# Fitting a helical minibinder to myosin light chain alkali

The covered surface of the target, a pancrustacean myosin light chain alkali, ran from a nonpolar stretch near its N-terminus, across a polar ridge, to a second nonpolar patch formed by the C-terminal half of the chain. A 71-residue minibinder lay over it, mainly using its second and third helices. All structures here were generated by models, and the effects on binding were predicted from them rather than measured.

Target sequence: MLRAIHGANFVFSIYDFEGNGTVDAVNLGDMLRALNLNPTLATIEKLGGTKKKNEKKLKVDEFLPIYSQVKKDKEQGNFDDFLEALKLYDKEENGTMMAAELAHTLLSLGERLSDVETDQVIADCLDKEDDEGFVPYEPFLKKMMA

Starting binder: MSREERERRRRRRRVGGELNREERELLRRLRAAYFFPALREPGISMAEAVEAVLESALVFLDGVEERRARQ

Computed backbone of the complex, before any changes:
Amino acid sequence: MLRAIHGANFVFSIYDFEGNGTVDAVNLGDMLRALNLNPTLATIEKLGGTKKKNEKKLKVDEFLPIYSQVKKDKEQGNFDDFLEALKLYDKEENGTMMAAELAHTLLSLGERLSDVETDQVIADCLDKEDDEGFVPYEPFLKKMMA
Amino acid sequence: MSREERERRRRRRRVGGELNREERELLRRLRAAYFFPALREPGISMAEAVEAVLESALVFLDGVEERRARQ
């Protein structure tokens, strides 16, 4: 409980851009995702998230109950759903995908994120490819989501 | 892309290289968790999911920078 409150307050402080104890409700989804939750877009909107900046502000005492409610929500996505998405790249149905396809996707992000962050994701999560250029994607996903 | 946008991206890349362990862990979870909701929504392609993750990461890095400037 205390660790969950610390994490929620820490995330709140990151999104409190003005330093005045409020966050823009447009960031609600990302704040929950940073706390290892996977709310649907419908759930985010139902609980007060907005689609446009500067429409609604949330105080921490409004955010914490939302966090608690989403934490109990059984309709959140999970590891298995992301695994199913990666299977679309597994044409041989053997648990692997081309490392070049995954690296290309992460490298495209590099133009908008630091190259260090892209390299760290590759180094932390991606196993060594085999002689034909394939990597197992389930271990990658486990490390990404841990 | 405007000059201001390119400079903002360069600044965000610099902050991204300076994250502490707790901040880096939050960013990693944001990336992974965001992919997941985007892939559950019908009509969202992998390319759209990647763009959404990038935008979310950039907003997070802005927050880290602003918080550090106030400390």

Every edit was made in the binder. Each step was compared with the parent, meaning the best design up to that point.

## The N-terminal patch and the polar ridge

Step 1 was p.Glu22Ile, and next to the parent this variant was predicted to bind worse. Binder Glu22, on helix 2, had hydrogen-bonded to target His6 while resting against target Phe10. Isoleucine's side chain cannot make that bond, which may explain the drop, though the variant gave no reliable pose to inspect.

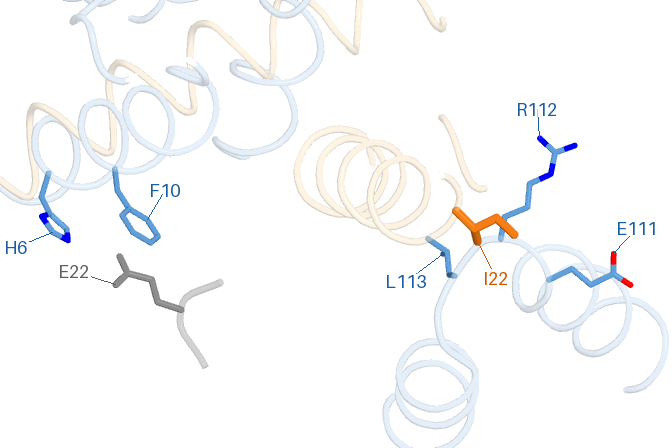
The p.Glu22Ile variant is laid onto the parent's pose, with the old side chain gray, the new one orange and target residues, including His6 and Phe10, blue. The close-ups each come from a single predicted structure, whose polar contacts are dashed; the description keeps to bonds found in a majority of the models.

On the prediction for step 2, p.Ser56Ala/p.Gly63Arg would make binding weaker. Alanine removed the hydroxyl through which binder Ser56 had bonded to target Asp30. Arginine put a long, charged chain where binder Gly63 had only grazed target Ile14 and Phe17. Either helix 3 edit could have done the harm, and the variant could not be placed with confidence.

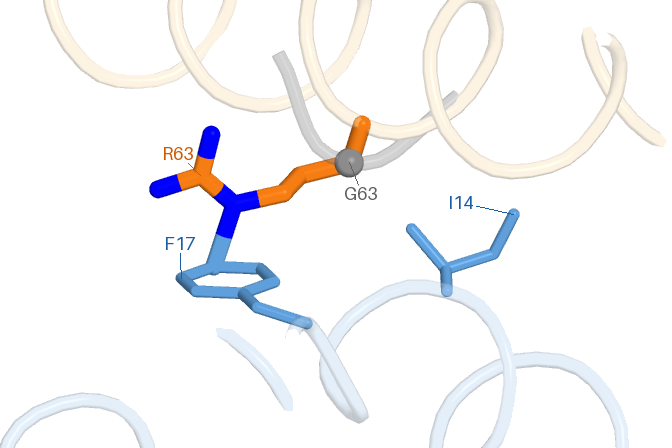
The p.Gly63Arg edit is shown beside target Ile14 and Phe17.

In step 3 the binder was altered by p.Ala33Asp, and its modelled grip loosened. Binder Ala33 had sat against target Arg33, so an acid might seem a natural partner. No dependable pose emerged, however. The spot may have been too cramped for a carboxylate, which is costly to strip of water unless it pairs well.

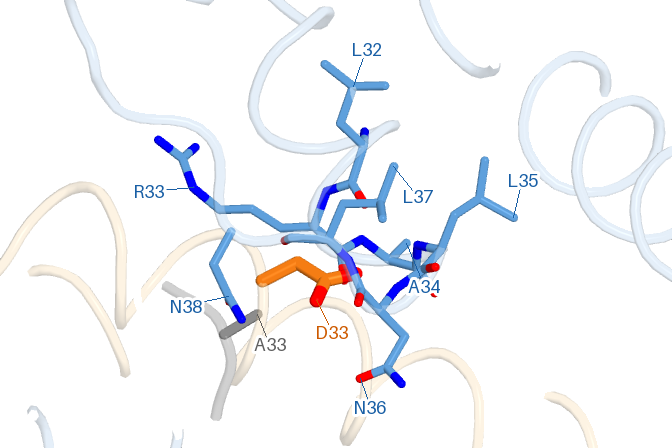
The p.Ala33Asp variant is overlaid on the parent's pose near target Arg33, Ala34, Asn36 and Asn38.

Step 4 tried p.Ala33Gly, which was predicted to bind better than the parent. Glycine only brushed target Arg33 and Asn38. Elsewhere, binder Arg31 gained a salt bridge to target Asp115 and a hydrogen bond to target Thr118, and binder Phe36 reached target Met144, while binder Arg29 lost its bond to the backbone of target Ala146. Removing the methyl group may have let helix 2 settle differently, consistent with a cramped site. The edit was kept.

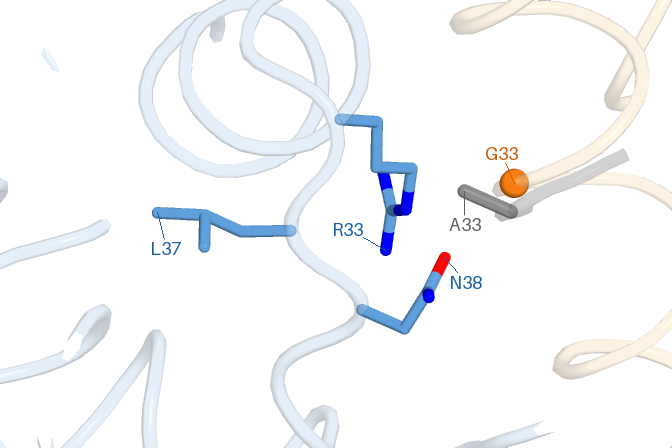
The p.Ala33Gly edit is shown with target Arg33, Leu37 and Asn38.

For step 5, the computed effect of p.Leu61Ala/p.Arg67Val was weaker binding. Binder Leu61 had hardly met target Leu113, whereas binder Arg67 had stretched across target Phe10, Ser13 and Ile14 and hydrogen-bonded to the serine. Valine has neither that reach nor a polar tip, making it the likelier cause, but the edits were not separated and the pose was uncertain.

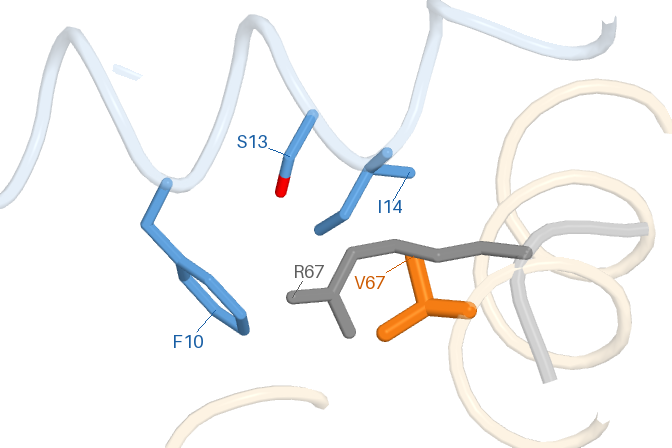
The p.Arg67Val edit appears against target Phe10, Ser13 and Ile14.

Step 6 introduced p.Glu22Met, and the predicted hold slackened. Methionine lay against target Phe10, just as the glutamate did in this parent. The losses were remote: binder Leu26 left target Ala34, and binder Arg31 gave up target Asp115 and Thr118. The local contacts did not explain the result.

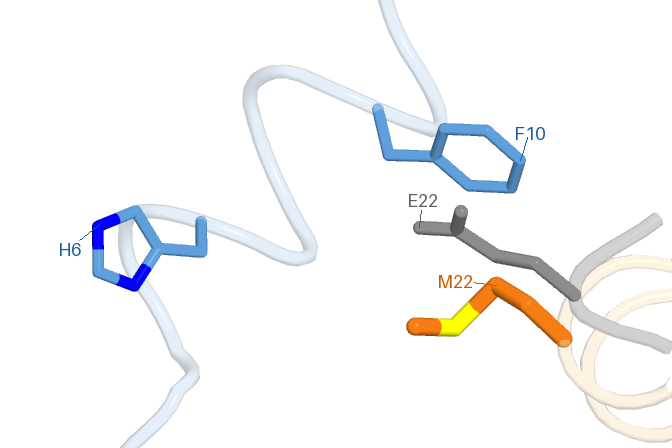
The p.Glu22Met edit is shown next to target His6 and Phe10.

## The C-terminal half of the target

Compared with the parent, the p.Gly16Ala variant of step 7 was expected to bind better. This helix 1 position went from skimming target Ser114 to skimming target Glu117. Binder Arg9 gained packing and a backbone hydrogen bond at target Glu111, and binder Glu51 met target Leu109, although the contacts gained in step 4 disappeared. Alanine favors a helix more than glycine does, so a steadier helix 1 is a plausible reason. The edit joined p.Ala33Gly in the parent.

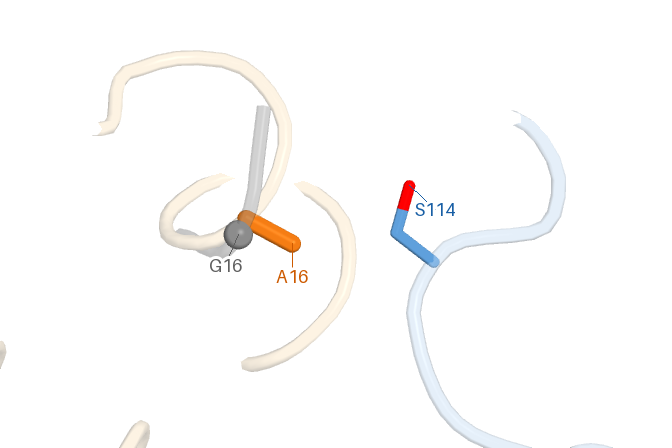
The p.Gly16Ala edit is shown near target Ser114.

In step 8, p.Met46Phe was predicted to weaken binding. Binder Met46 had leaned on target Tyr89. The phenylalanine kept that contact, added target Leu86, Met97 and Leu102, and bonded to the tyrosine through its backbone. Binder Arg40 also gained a salt bridge to target Asp81, and binder Leu54 reached target Leu106. These gains do not explain the outcome, and they show that a busier interface need not rank higher.

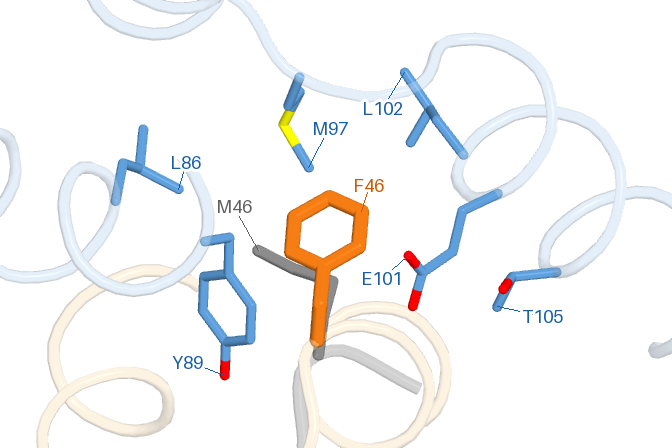
The p.Met46Phe edit sits among target Leu86, Tyr89, Met97 and Leu102.

Step 9 altered the binder by p.Arg29Pro/p.Phe36Thr, and its computed grip became far looser. Proline retained the arginine's contacts with target Ala34 and Asn36, but it lacks the amide hydrogen that a helix relies on. Threonine kept target Phe82 and lost target Gly77, while binder Phe60 came off target Tyr15. A strained helix 2, the missing aromatic ring or both could have been responsible.

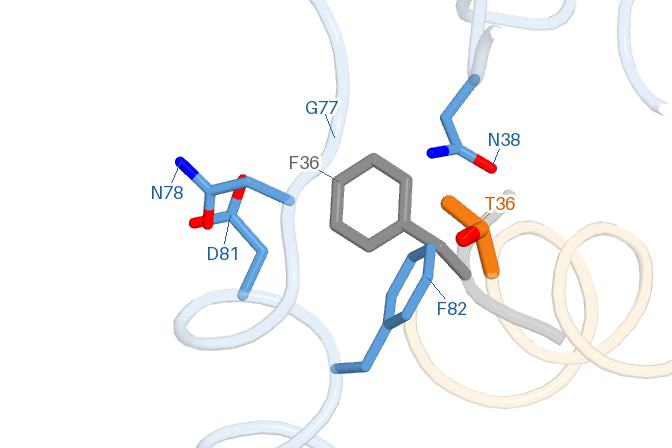
The p.Phe36Thr edit is shown with target Asn38, Gly77 and Phe82.

Step 10, p.Phe36Arg, bound worse than the parent in the prediction. The ring had rested on target Gly77 and Phe82, whereas arginine lay against target Asn38, and the binder shifted. Binder Arg9 lost target Glu111, and binder Leu39 lost target Ala85. A charged group was probably a poor substitute for a ring beside the target's phenylalanine.

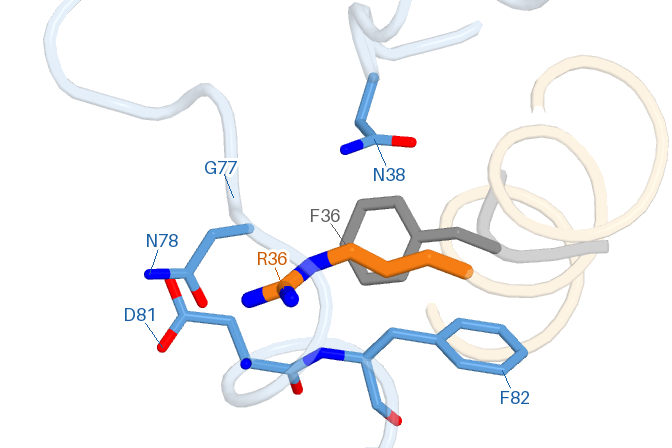
The p.Phe36Arg edit is drawn with target Asn38, Gly77, Asp81 and Phe82.

By the calculation for step 11, p.Arg13His/p.Phe36Leu would make binding much weaker. Histidine settled against target Ser114, which the arginine had only grazed. Leucine kept target Phe82 and traded target Gly77 for target Leu141 and Met145. Binder Arg9 and Leu39 lost the same partners as in step 10. The large drop cannot be assigned to either edit alone.

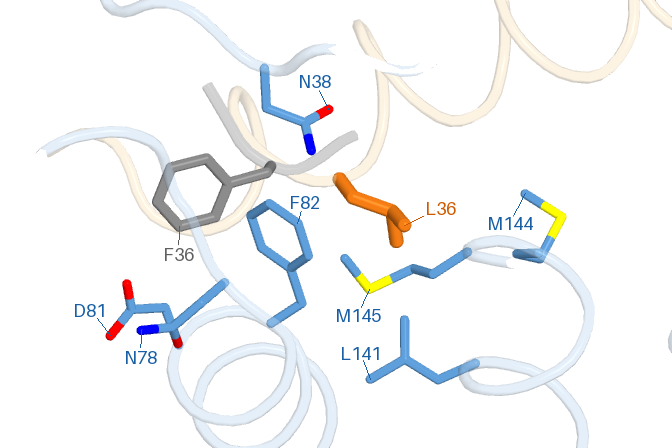
The p.Phe36Leu edit appears beside target Phe82, Leu141 and Met145.

## Along helix 2 and out to the rim

Step 12 applied p.Glu22Met again, now to the parent carrying p.Gly16Ala, and the modelled grip loosened sharply. In this parent, binder Glu22 hydrogen-bonded to target His6 as well as touching target Phe10, and the variant had no trustworthy pose. That bond had been absent from the parent in step 6, which might explain the heavier penalty here.

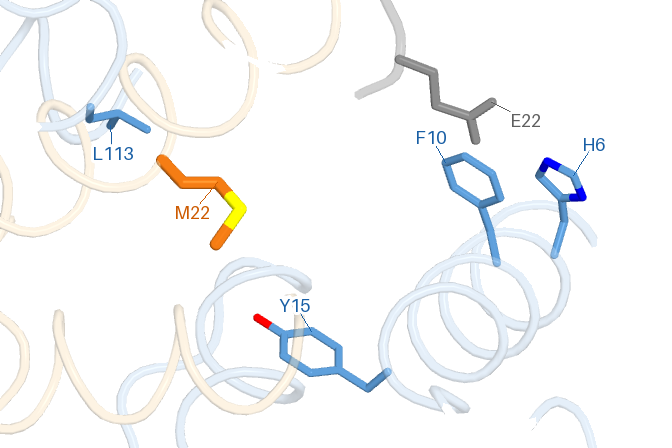
The p.Glu22Met variant is superimposed on the parent's pose near target His6 and Phe10.

Set against the parent, p.Phe36Met in step 13 was predicted to bind worse. Methionine stayed on target Phe82 and exchanged target Gly77 for target Leu141. Because this edit came alone and remained nonpolar, it suggests that greasiness was not enough, and that the site preferred a flat, rigid ring.

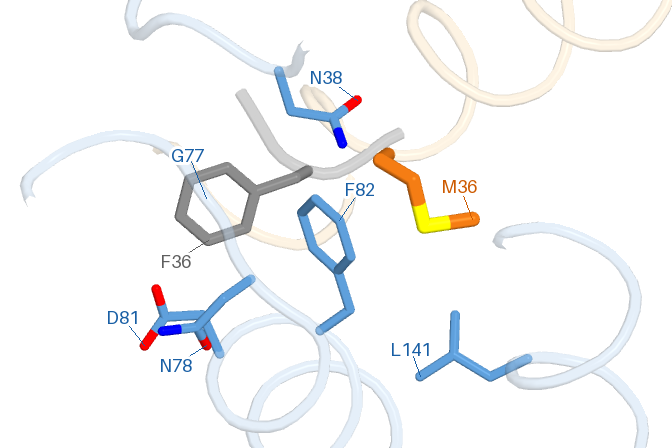
The p.Phe36Met edit is shown with target Gly77, Phe82 and Leu141.

The prediction for step 14 was that p.Arg24Gly would make binding far weaker. Binder Arg24 had formed a salt bridge with target Glu117. Glycine removed the charge and also put a flexible residue into helix 2. Both effects may have mattered, but no convincing pose was available to check.

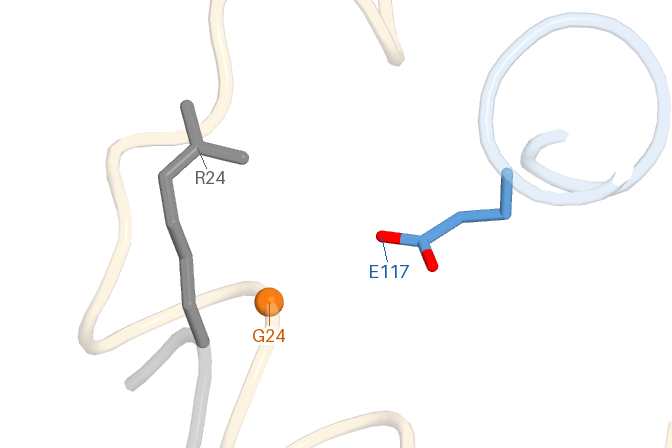
The p.Arg24Gly edit is shown opposite target Glu117.

In step 15 the binder received p.Arg70Pro, and its predicted hold became much looser. Binder Arg70 had bonded to the backbone of target Phe17 and lain over target Gly19. Proline made no lasting contact, and binder Leu30, Leu39 and Glu51 lost packing elsewhere. The arginine likely tethered the end of helix 3 to this loop, and proline may also have distorted the helix.

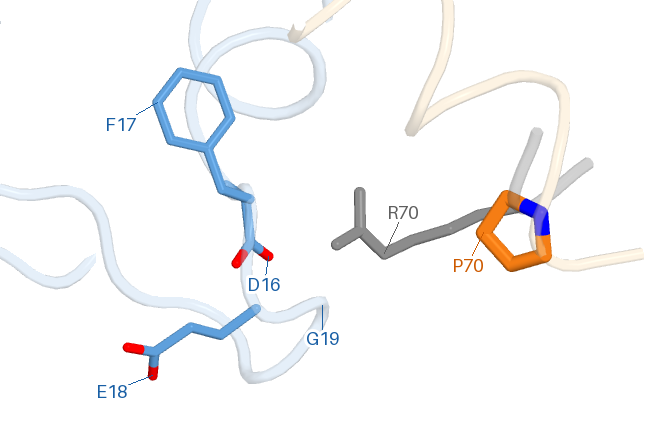
The p.Arg70Pro edit appears beside target Asp16, Phe17, Glu18 and Gly19.

## Where helix 2 crosses the ridge

Step 16 was p.Tyr34Arg, predicted to bind better than the parent. Like the tyrosine, arginine lay against target Arg33, and despite the nearby like charge it formed a salt bridge with target Asp30. Binder Phe36 gained target Phe140 and Met144, and binder Arg40 paired with target Asp81, while binder Arg9 and Leu39 lost contacts. The new charge pairs and aromatic packing may have outweighed those costs. The edit was carried forward.

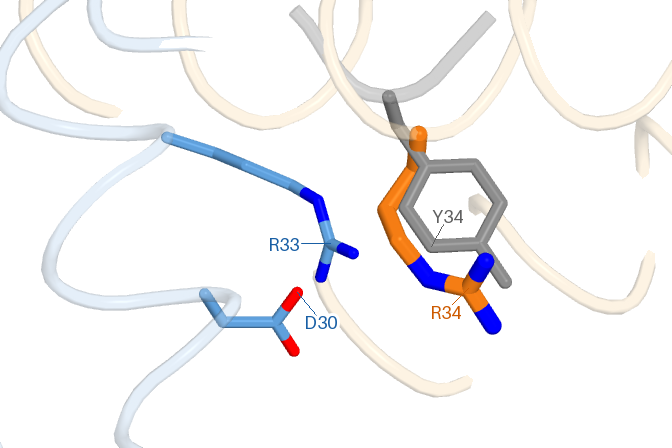
The p.Tyr34Arg edit is shown with target Asp30 and Arg33.

As computed in step 17, p.Arg12Ala/p.Pro37Ala would make binding stronger. Binder position 12 had no persistent target contact before or after. Binder Pro37 had touched target Phe82, while its replacement merely brushed target Arg33. Some contacts disappeared, including the bridge from binder Arg34 to target Asp30, so contacts do not explain the gain. Relieving helix 2 of a proline is a reasonable guess, but neither edit was tested alone. Both were kept.

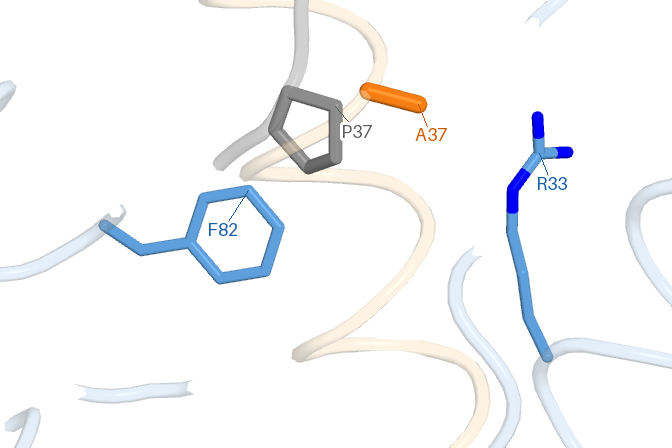
The p.Pro37Ala edit is drawn with target Arg33 and Phe82.

## The whole interface

The best design carried p.Arg12Ala/p.Gly16Ala/p.Ala33Gly/p.Tyr34Arg/p.Pro37Ala. It was predicted to bind far better than the start, and its interface was modelled with confidence.

Final binder: MSREERERRRRARRVAGELNREERELLRRLRAGRFFAALREPGISMAEAVEAVLESALVFLDGVEERRARQ

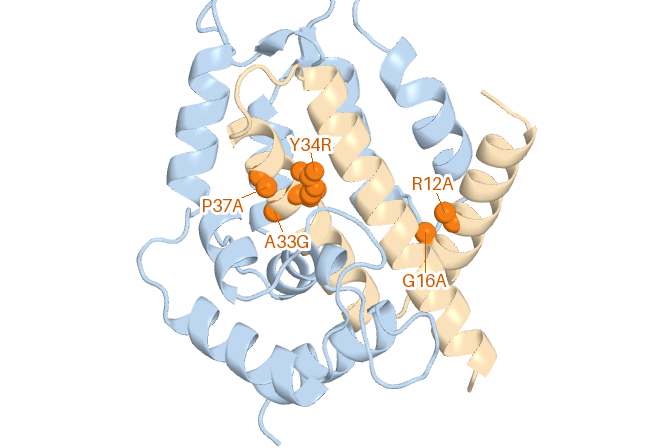
The final complex shows the target in pale blue and the binder in pale orange, with side chains that differ from the start as orange spheres.

On the target's C-terminal patch, the predictions favored phenylalanine at binder position 36, which ended up among target Phe82, Leu86, Leu141 and Met144. At binder position 46, facing target Tyr89, they preferred flexible methionine to a ring.

On the N-terminal patch, nonpolar binder Leu26, Val59, Phe60 and Val64 supplied packing, though they were never varied. Around them the predictions favored long polar side chains: binder Glu22 for target His6, binder Arg70 for the loop around target Phe17 and, on the evidence of a paired edit, binder Arg67 for target Ser13.

At the ridge, they favored glycine at binder position 33 and arginine at 34, although the latter's salt bridge did not persist. The hydroxyl of binder Ser56 stayed bonded to target Asp30 and was only tested in a pair. Binder Arg24 also seemed worth keeping, even though it was not among the final contacts.

The predictions argued against an acid at binder position 33, nonpolar replacements at 22 and loss of the ring at 36. Apart from the glycine at 33, they were also consistent with avoiding glycine and proline at the helical positions 16, 24, 29, 37 and 70 of the binder.